Engineer: How does a small helical binder grip a hydrophobic patch made partly of a protein's chain ends? The target is a coil containing protein from unclassified Caudoviricetes, and the minibinder has 73 residues.

Target sequence: MILDSVCAVMRYTKVTNDDGSSFYHREFEEGKVFYGKGAASDAHDAELAAEELNGMYKTSERHYGAVRMDYCKAIKEGLLNV

Starting binder: SNLSKEEILLIKKIARLFLYKKEGEEAERELLKMDVKDPKKAFREVMKKYIKSDADIDELFDFAEKLVKELNN

Predicted structure:
Amino acid sequence: MILDSVCAVMRYTKVTNDDGSSFYHREFEEGKVFYGKGAASDAHDAELAAEELNGMYKTSERHYGAVRMDYCKAIKEGLLNV
Amino acid sequence: SNLSKEEILLIKKIARLFLYKKEGEEAERELLKMDVKDPKKAFREVMKKYIKSDADIDELFDFAEKLVKELNN
Repeated sequence: MILDSVCAVMRYTKVTNDDGSSFYHREFEEGKVFYGKGAASDAHDAELAAEELNGMYKTSERHYGAVRMDYCKAIKEGLLNV
Repeated sequence: SNLSKEEILLIKKIARLFLYKKEGEEAERELLKMDVKDPKKAFREVMKKYIKSDADIDELFDFAEKLVKELNN
């Protein structure tokens, strides 16, 4: 419960292959990590950050979303400094 | 306990990550000042100022210990 409350913003960028197929490249938005306030508060902060980024930068091929993960994954992804 | 001094030091630093901003910094500072005969007891003493659930505090210590063991392998 408490260990599962690191929230971050993911950028999704549509990549279209030469054959017309496509997928979304996923990368964490630098500096958009929220933890330590409590799961609901941290999720809300990440959602607001994603909403702000979508308002500024969303296109048909790029959007942002909030994601939640445990501390272990967040450390492994380099989102938290140990 | 089977924790080295280096592992205990790292657990104290990891504690900062479990709390918001200045509370995390204060908890880390307090833990670093403590002379550790029983690091789990020290962790409880400091973290109970910020976290109400003893079970949550124990879960965080067990996680920090596991993480430190993985980092040292």

Analyst: Every structure and binding outcome here is computed, not measured. The target offers Met1 to Leu3 at one end, Leu80 to Val82 at the other, a loop bearing Tyr35, and helical Tyr71, Cys72, Ile75 and Lys76. The binder meets it mainly with its first and fourth helices.

Engineer: Take arginine 16 to aspartate, leucine 17 to lysine and leucine 19 to methionine.

Analyst: The predicted effect is negative. In the binder's first helix, Arg16 hydrogen-bonds to the backbone of target Asn81, while Leu17 lies against target Leu80 and bonds through its backbone to target Tyr71. Binder Leu19, in a loop, only grazes the target. The mutant has no reliable placement, perhaps because it sacrifices the arginine's bond and puts charge against a nonpolar surface.

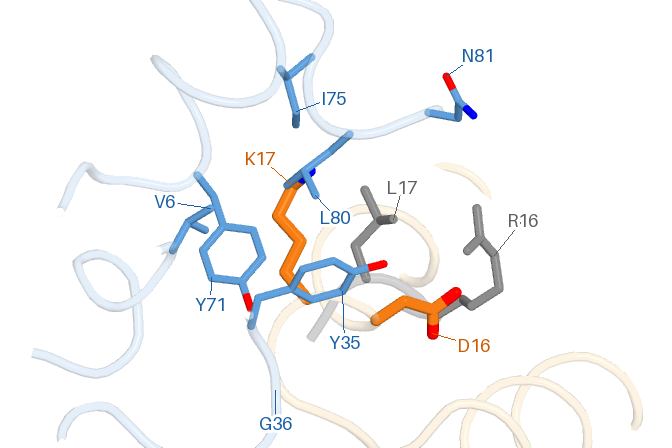
Leucine 17 to lysine and arginine 16 to aspartate, overlaid on the earlier pose, with old side chains gray, new ones orange, and target residues including Tyr71, Leu80 and Asn81 blue. Each close-up shows one of several predicted models, with close polar atoms joined by dashes; some don't hold up in repeat predictions, and the text doesn't count them.

Engineer: What about leucine 17 to lysine with leucine 32 to glutamine and phenylalanine 61 to tryptophan?

Analyst: The calculation disfavors it and finds no convincing complex. Binder Leu32 and Phe61, in the second and fourth helices, have no lasting target contact. Suspicion therefore falls on the lysine, though it is not isolated.

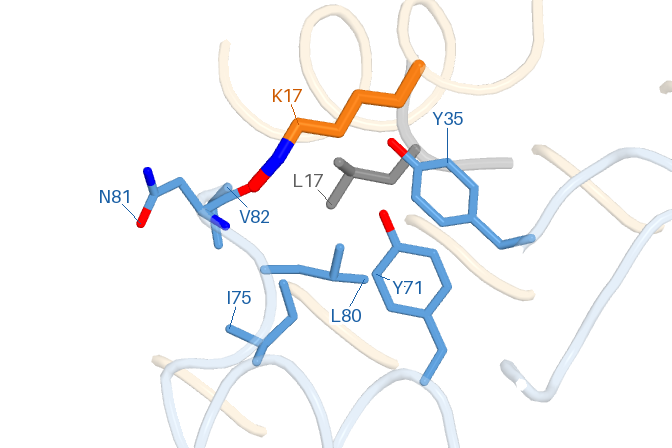
Leucine 17 to lysine, with target Tyr35, Tyr71, Leu80 and Val82.

Engineer: And leucine 17 to valine, phenylalanine 18 to valine and leucine 60 to phenylalanine?

Analyst: That is predicted to be damaging, with the docking uncertain. Binder Phe18 normally rests on target Tyr71, and fourth-helix Leu60 on target Ile2 and Leu3. The valines may be too short to reach their partners, or the new ring may crowd the interface.

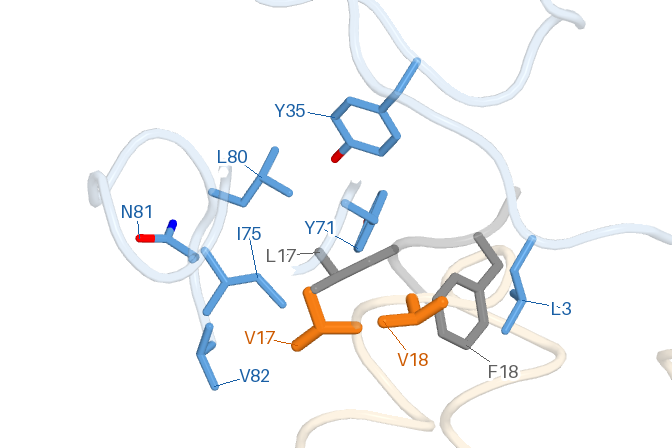
Leucine 17 and phenylalanine 18 each changed to valine, with target Leu3, Tyr71 and Leu80.

Engineer: What does leucine 9 to glutamate do alone?

Analyst: Its predicted effect is negative, so the starting binder remains the working design. Binder Leu9, in the first helix, makes no steady target contact, yet the mutant lacks a dependable pose. The contacts don't explain why.

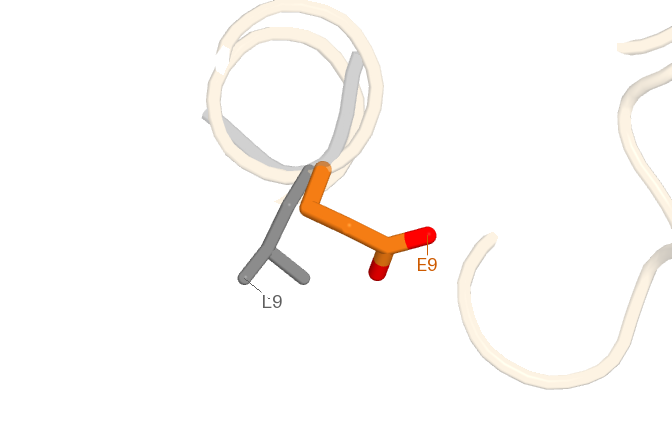
Leucine 9 to glutamate, overlaid on the earlier pose.

Engineer: How about tyrosine 20 to proline with glutamate 70 to glutamine?

Analyst: The pair is predicted to be strongly advantageous and gives the new working design. The binder's loop Tyr20 lies against target Gly36 and Lys37, contacts that proline gives up. In its fourth helix, Gln70 reaches target Cys72, whereas glutamate has no partner.

The whole binder shifts: Leu17 gains target Val82, Phe18 gains target Leu3, and Leu60 gains target Met1. Meanwhile Ile14 leaves target Val82, Asp56 leaves target Ile2, and Leu17 loses its hydrogen bond. Releasing or stiffening the loop may let the helices settle better, but neither mutation earns sole credit.

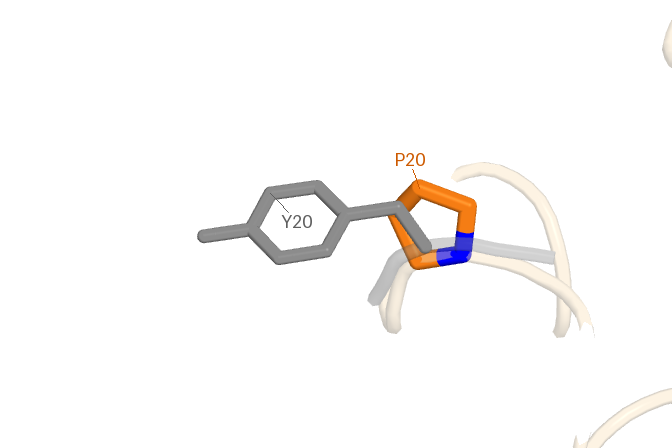
Tyrosine 20 to proline, with the old binder overlaid on the new pose.

Engineer: Now leucine 9 to glutamate, leucine 10 to methionine and valine 36 to phenylalanine?

Analyst: This mutant is favored by the calculation, and all three mutations carry forward. Binder positions 9 and 10 in the first helix and 36 in a loop hold no target contact before or after. Phe18 loses target Tyr71 and Leu60 loses target Met1, which hardly explains a gain. Evidently the glutamate disfavored alone can belong to an improvement in another setting.

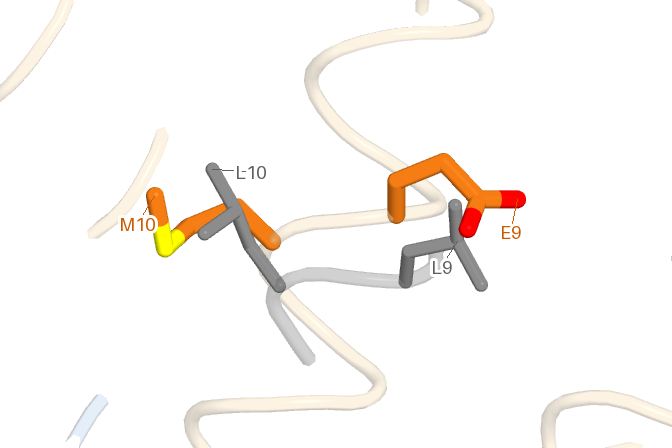
Leucine 9 to glutamate and leucine 10 to methionine in the binder.

Engineer: What follows from phenylalanine 18 to methionine and leucine 19 to isoleucine?

Analyst: A large negative effect is predicted. Binder Phe18 covers target Met1 and Leu3; methionine keeps Leu3 but trades Met1 for Tyr71. Binder position 19 also loses its faint touch on target Met1. A flexible chain may cover this end of the target less well than a flat ring.

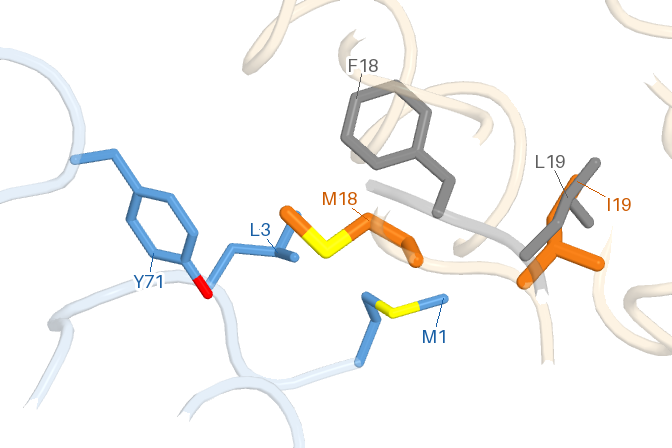
Phenylalanine 18 to methionine and leucine 19 to isoleucine, with target Met1, Leu3 and Tyr71.

Engineer: Consider leucine 31 to phenylalanine and leucine 32 to alanine.

Analyst: The predicted effect is positive, and both join the working design. These second-helix positions engage the target in neither version. Elsewhere, binder Met10 gains target Val82, Phe18 gains target Tyr35, and Leu17 makes a backbone hydrogen bond to that tyrosine, while Gln70 leaves target Cys72. Repacking within the binder may adjust how its first helix is presented.

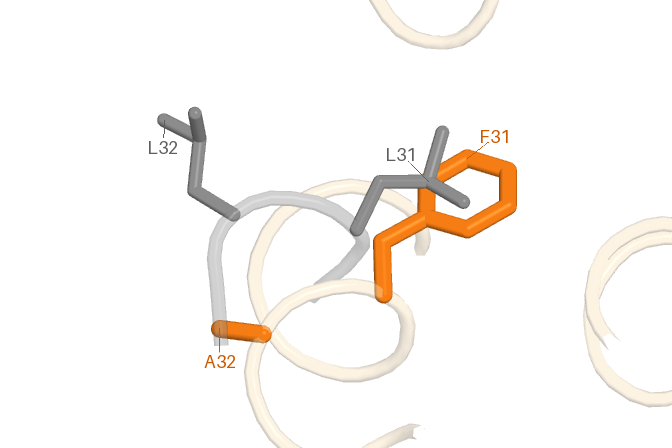
Leucine 31 to phenylalanine and leucine 32 to alanine in the binder.

Engineer: What about phenylalanine 18 to tryptophan and leucine 60 to tryptophan?

Analyst: They are predicted to be severely damaging. Binder Phe18 now nestles among target Met1, Leu3, Tyr35 and Tyr71, while Leu60 skims target Met1 and Leu3. With the tryptophans no credible complex emerges, suggesting too much bulk at one or both positions.

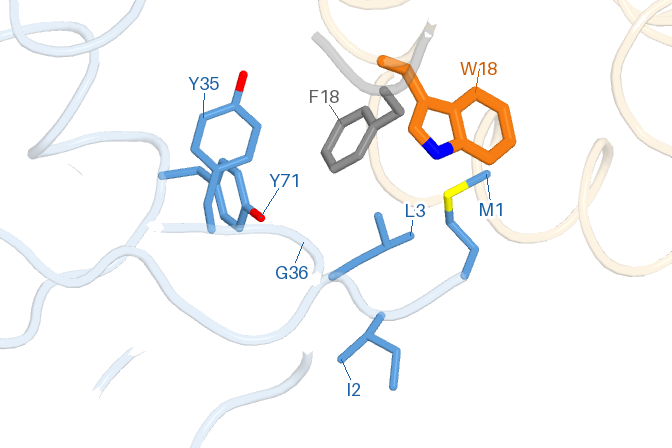
Phenylalanine 18 to tryptophan, overlaid on the earlier pose with target Met1, Leu3, Tyr35 and Tyr71.

Engineer: And leucine 17 to isoleucine by itself?

Analyst: The calculation strongly disfavors it. Besides its backbone bond, binder Leu17 fits against target Tyr35, Leu80 and Val82, whereas the mutant cannot be placed reliably. Isoleucine has the same size but branches nearer the backbone, so shape seems to matter beyond hydrophobicity.

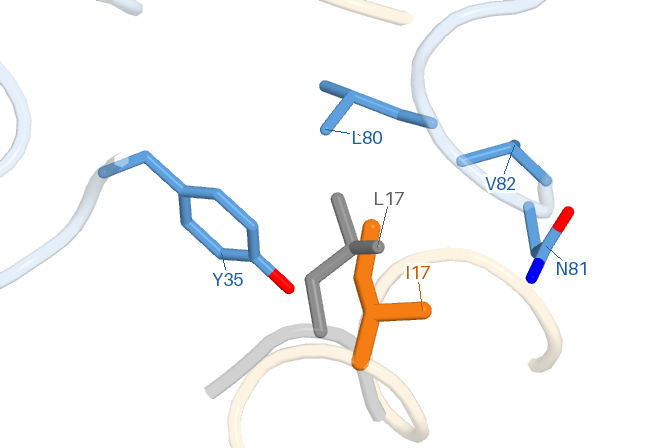
Leucine 17 to isoleucine, overlaid on the earlier pose with target Tyr35, Leu80 and Val82.

Engineer: How do phenylalanine 18 to leucine and leucine 67 to tryptophan fare?

Analyst: Their predicted effect is strongly negative, with no settled pose. In the binder's fourth helix, Leu67 sits against target Tyr71, Cys72 and Ile75. Tryptophan may overfill that spot, while leucine at binder position 18 offers the target's tyrosines no aromatic partner.

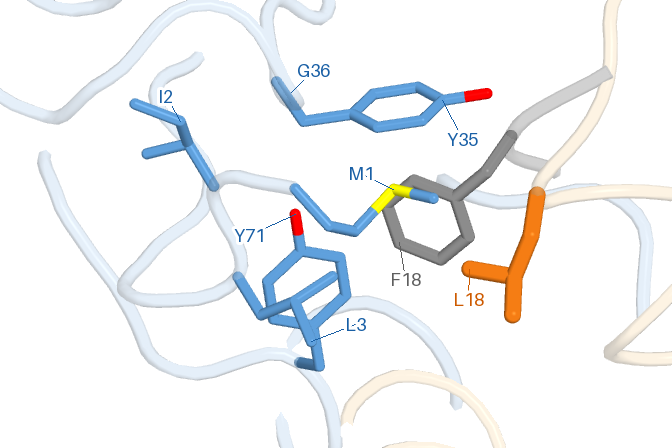
Phenylalanine 18 to leucine, overlaid on the earlier pose with target Leu3, Tyr35 and Tyr71.

Engineer: Take lysine 12 to leucine, leucine 17 to isoleucine and glutamate 23 to glutamine.

Analyst: That combination is predicted to be damaging. Here binder Ile17 keeps the bond and packing with target Tyr35, but meets target Tyr71 instead of Leu80 and Val82. Binder Lys13 also loses target Val82. Positions 12 and 23, in the binder's first and second helices, stay unengaged. Again, leucine appears better shaped for the target's tail.

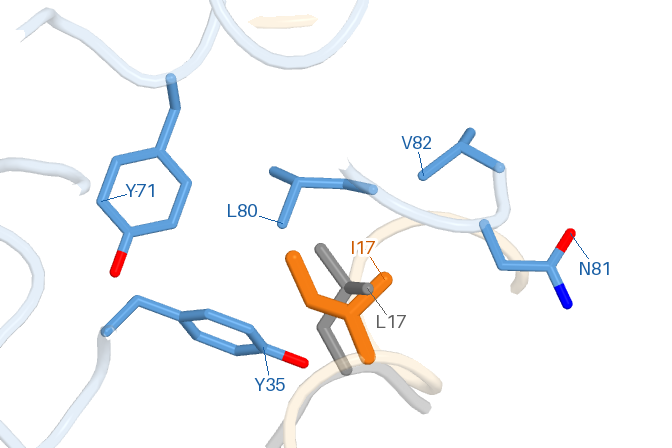
Leucine 17 to isoleucine, with target Tyr35, Tyr71, Leu80 and Val82.

Engineer: What of isoleucine 14 to valine with aspartate 56 to tryptophan?

Analyst: It is disfavored by the calculation. Either side chain at first-helix position 14 just brushes target Val82. In the fourth helix, Trp56 covers target Met1 and Leu3, where aspartate only grazes Met1, and Gln70 regains target Cys72. But binder Phe18 loses target Met1, Met10 loses target Val82, and Leu17 loses its bond to target Tyr35. The added packing may displace more useful interactions.

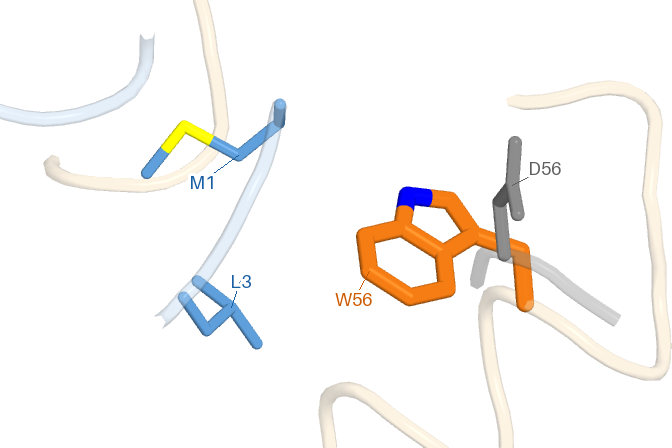
Aspartate 56 to tryptophan, with target Met1 and Leu3.

Engineer: And phenylalanine 18 to asparagine, aspartate 56 to valine and phenylalanine 63 to leucine?

Analyst: The mutant is predicted to be heavily damaged, and its position on the target is unresolved. Binder Asp56 has little contact to lose, but Phe18 and fourth-helix Phe63 both press on target Leu3 and Tyr71. Removing both rings, one for a small polar amide, probably hollows out the hydrophobic center.

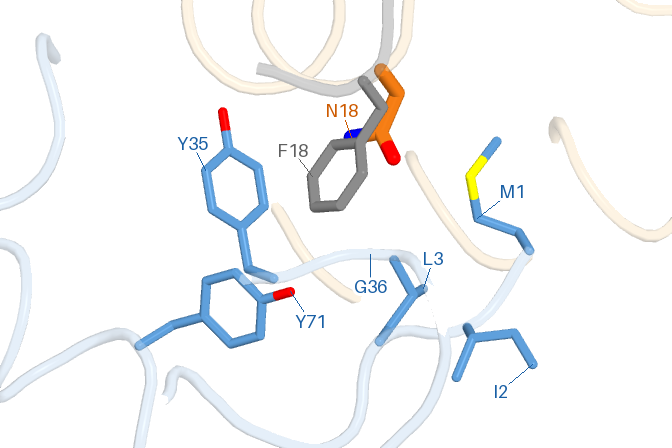
Phenylalanine 18 to asparagine, overlaid on the earlier pose with target Leu3, Tyr35 and Tyr71.

Engineer: What happens with lysine 12 to methionine?

Analyst: It is predicted to be advantageous and enters the working design. Neither side chain steadily touches the target, and binder Met10 loses its packing against target Val82, so the contacts leave the gain unexplained. Methionine suits helices and removes a charge, which might help indirectly.

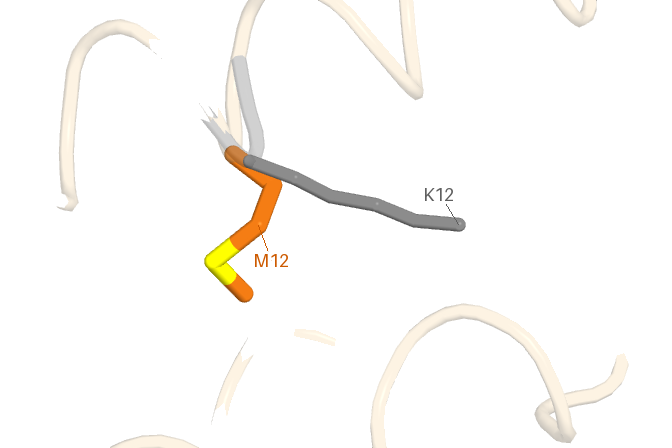
Lysine 12 to methionine in the binder.

Engineer: How about isoleucine 14 to valine and isoleucine 51 to glutamine?

Analyst: The predicted effect is large and negative. Binder Ile51, in a loop, leans on target Met1, and glutamine does not. Binder Ile14 lightly touches target Ile75 and Val82, while valine brushes only Val82. Binder Phe18 also loses target Tyr35. Lost nonpolar cover for Met1 is a plausible cause, though the valine may contribute.

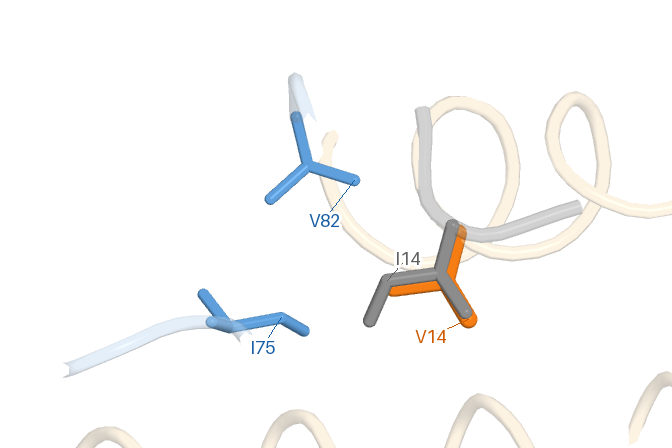
Isoleucine 14 to valine, with target Ile75 and Val82.

Engineer: And methionine 10 to leucine, proline 20 to tyrosine and phenylalanine 36 to valine?

Analyst: These reversions are strongly disfavored by the calculation. Binder position 10 loses a faint touch on target Val82, Tyr20 grazes target Gly36 where proline has no contact, and binder position 36 stays unengaged. Such small changes explain little, though the result fits the earlier gain that accompanies proline.

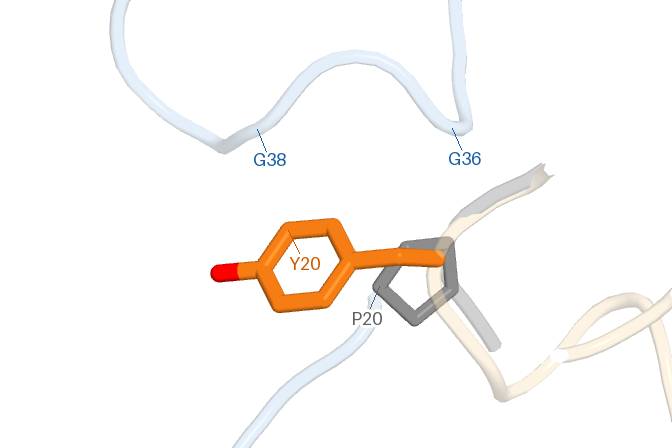
Proline 20 to tyrosine, with target Gly36 and Gly38 and the old binder overlaid on the new pose.

Engineer: Which design comes out best overall?

Analyst: The working design carrying Glu9, Met10, Met12, Pro20, Phe31, Ala32, Phe36 and Gln70. It is predicted to be far better than the start, with a confidently modelled interface.

Its sequence: SNLSKEEIEMIMKIARLFLPKKEGEEAEREFAKMDFKDPKKAFREVMKKYIKSDADIDELFDFAEKLVKQLNN

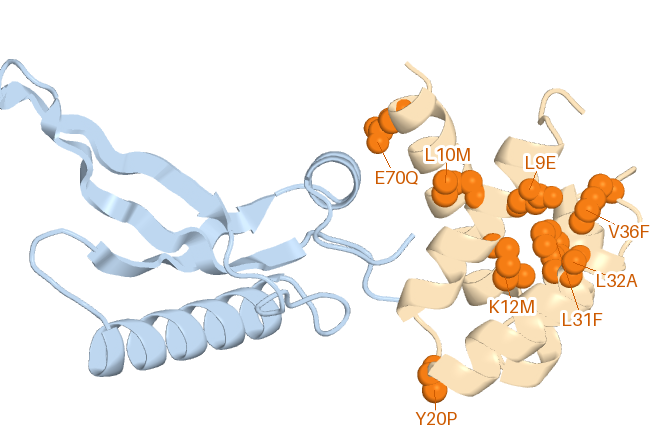
The whole final complex, with the target pale blue, the binder pale orange and side chains that differ from the start as orange spheres.

Engineer: So what does this target want from a binder?

Analyst: The predictions favor a closely fitted hydrophobic face. In the first helix, that means leucine at 17, against target Tyr35, Leu80 and Val82 with a backbone bond to Tyr35, and phenylalanine at 18, against target Leu3, Tyr35 and Tyr71.

The favored fourth helix keeps aromatic Phe63 on target Leu3 and Tyr71, and aliphatic Leu67 on target Tyr71, Cys72 and Ile75. Binder Leu71 meets target Cys72, Ile75 and Lys76, and binder Glu59 meets target Leu3, though neither is varied. Target Met1 is covered by the binder's nonpolar Ile51 and compact Asp56.

The predicted gains come from outside this core, in mutants that include a loop proline at 20, second-helix substitutions or methionine at 12. Although most mutations are judged in groups, the predictions favor avoiding charge or branching near the backbone at binder position 17, replacement of Phe18, a polar residue at 51, and tryptophans crowded into the interface.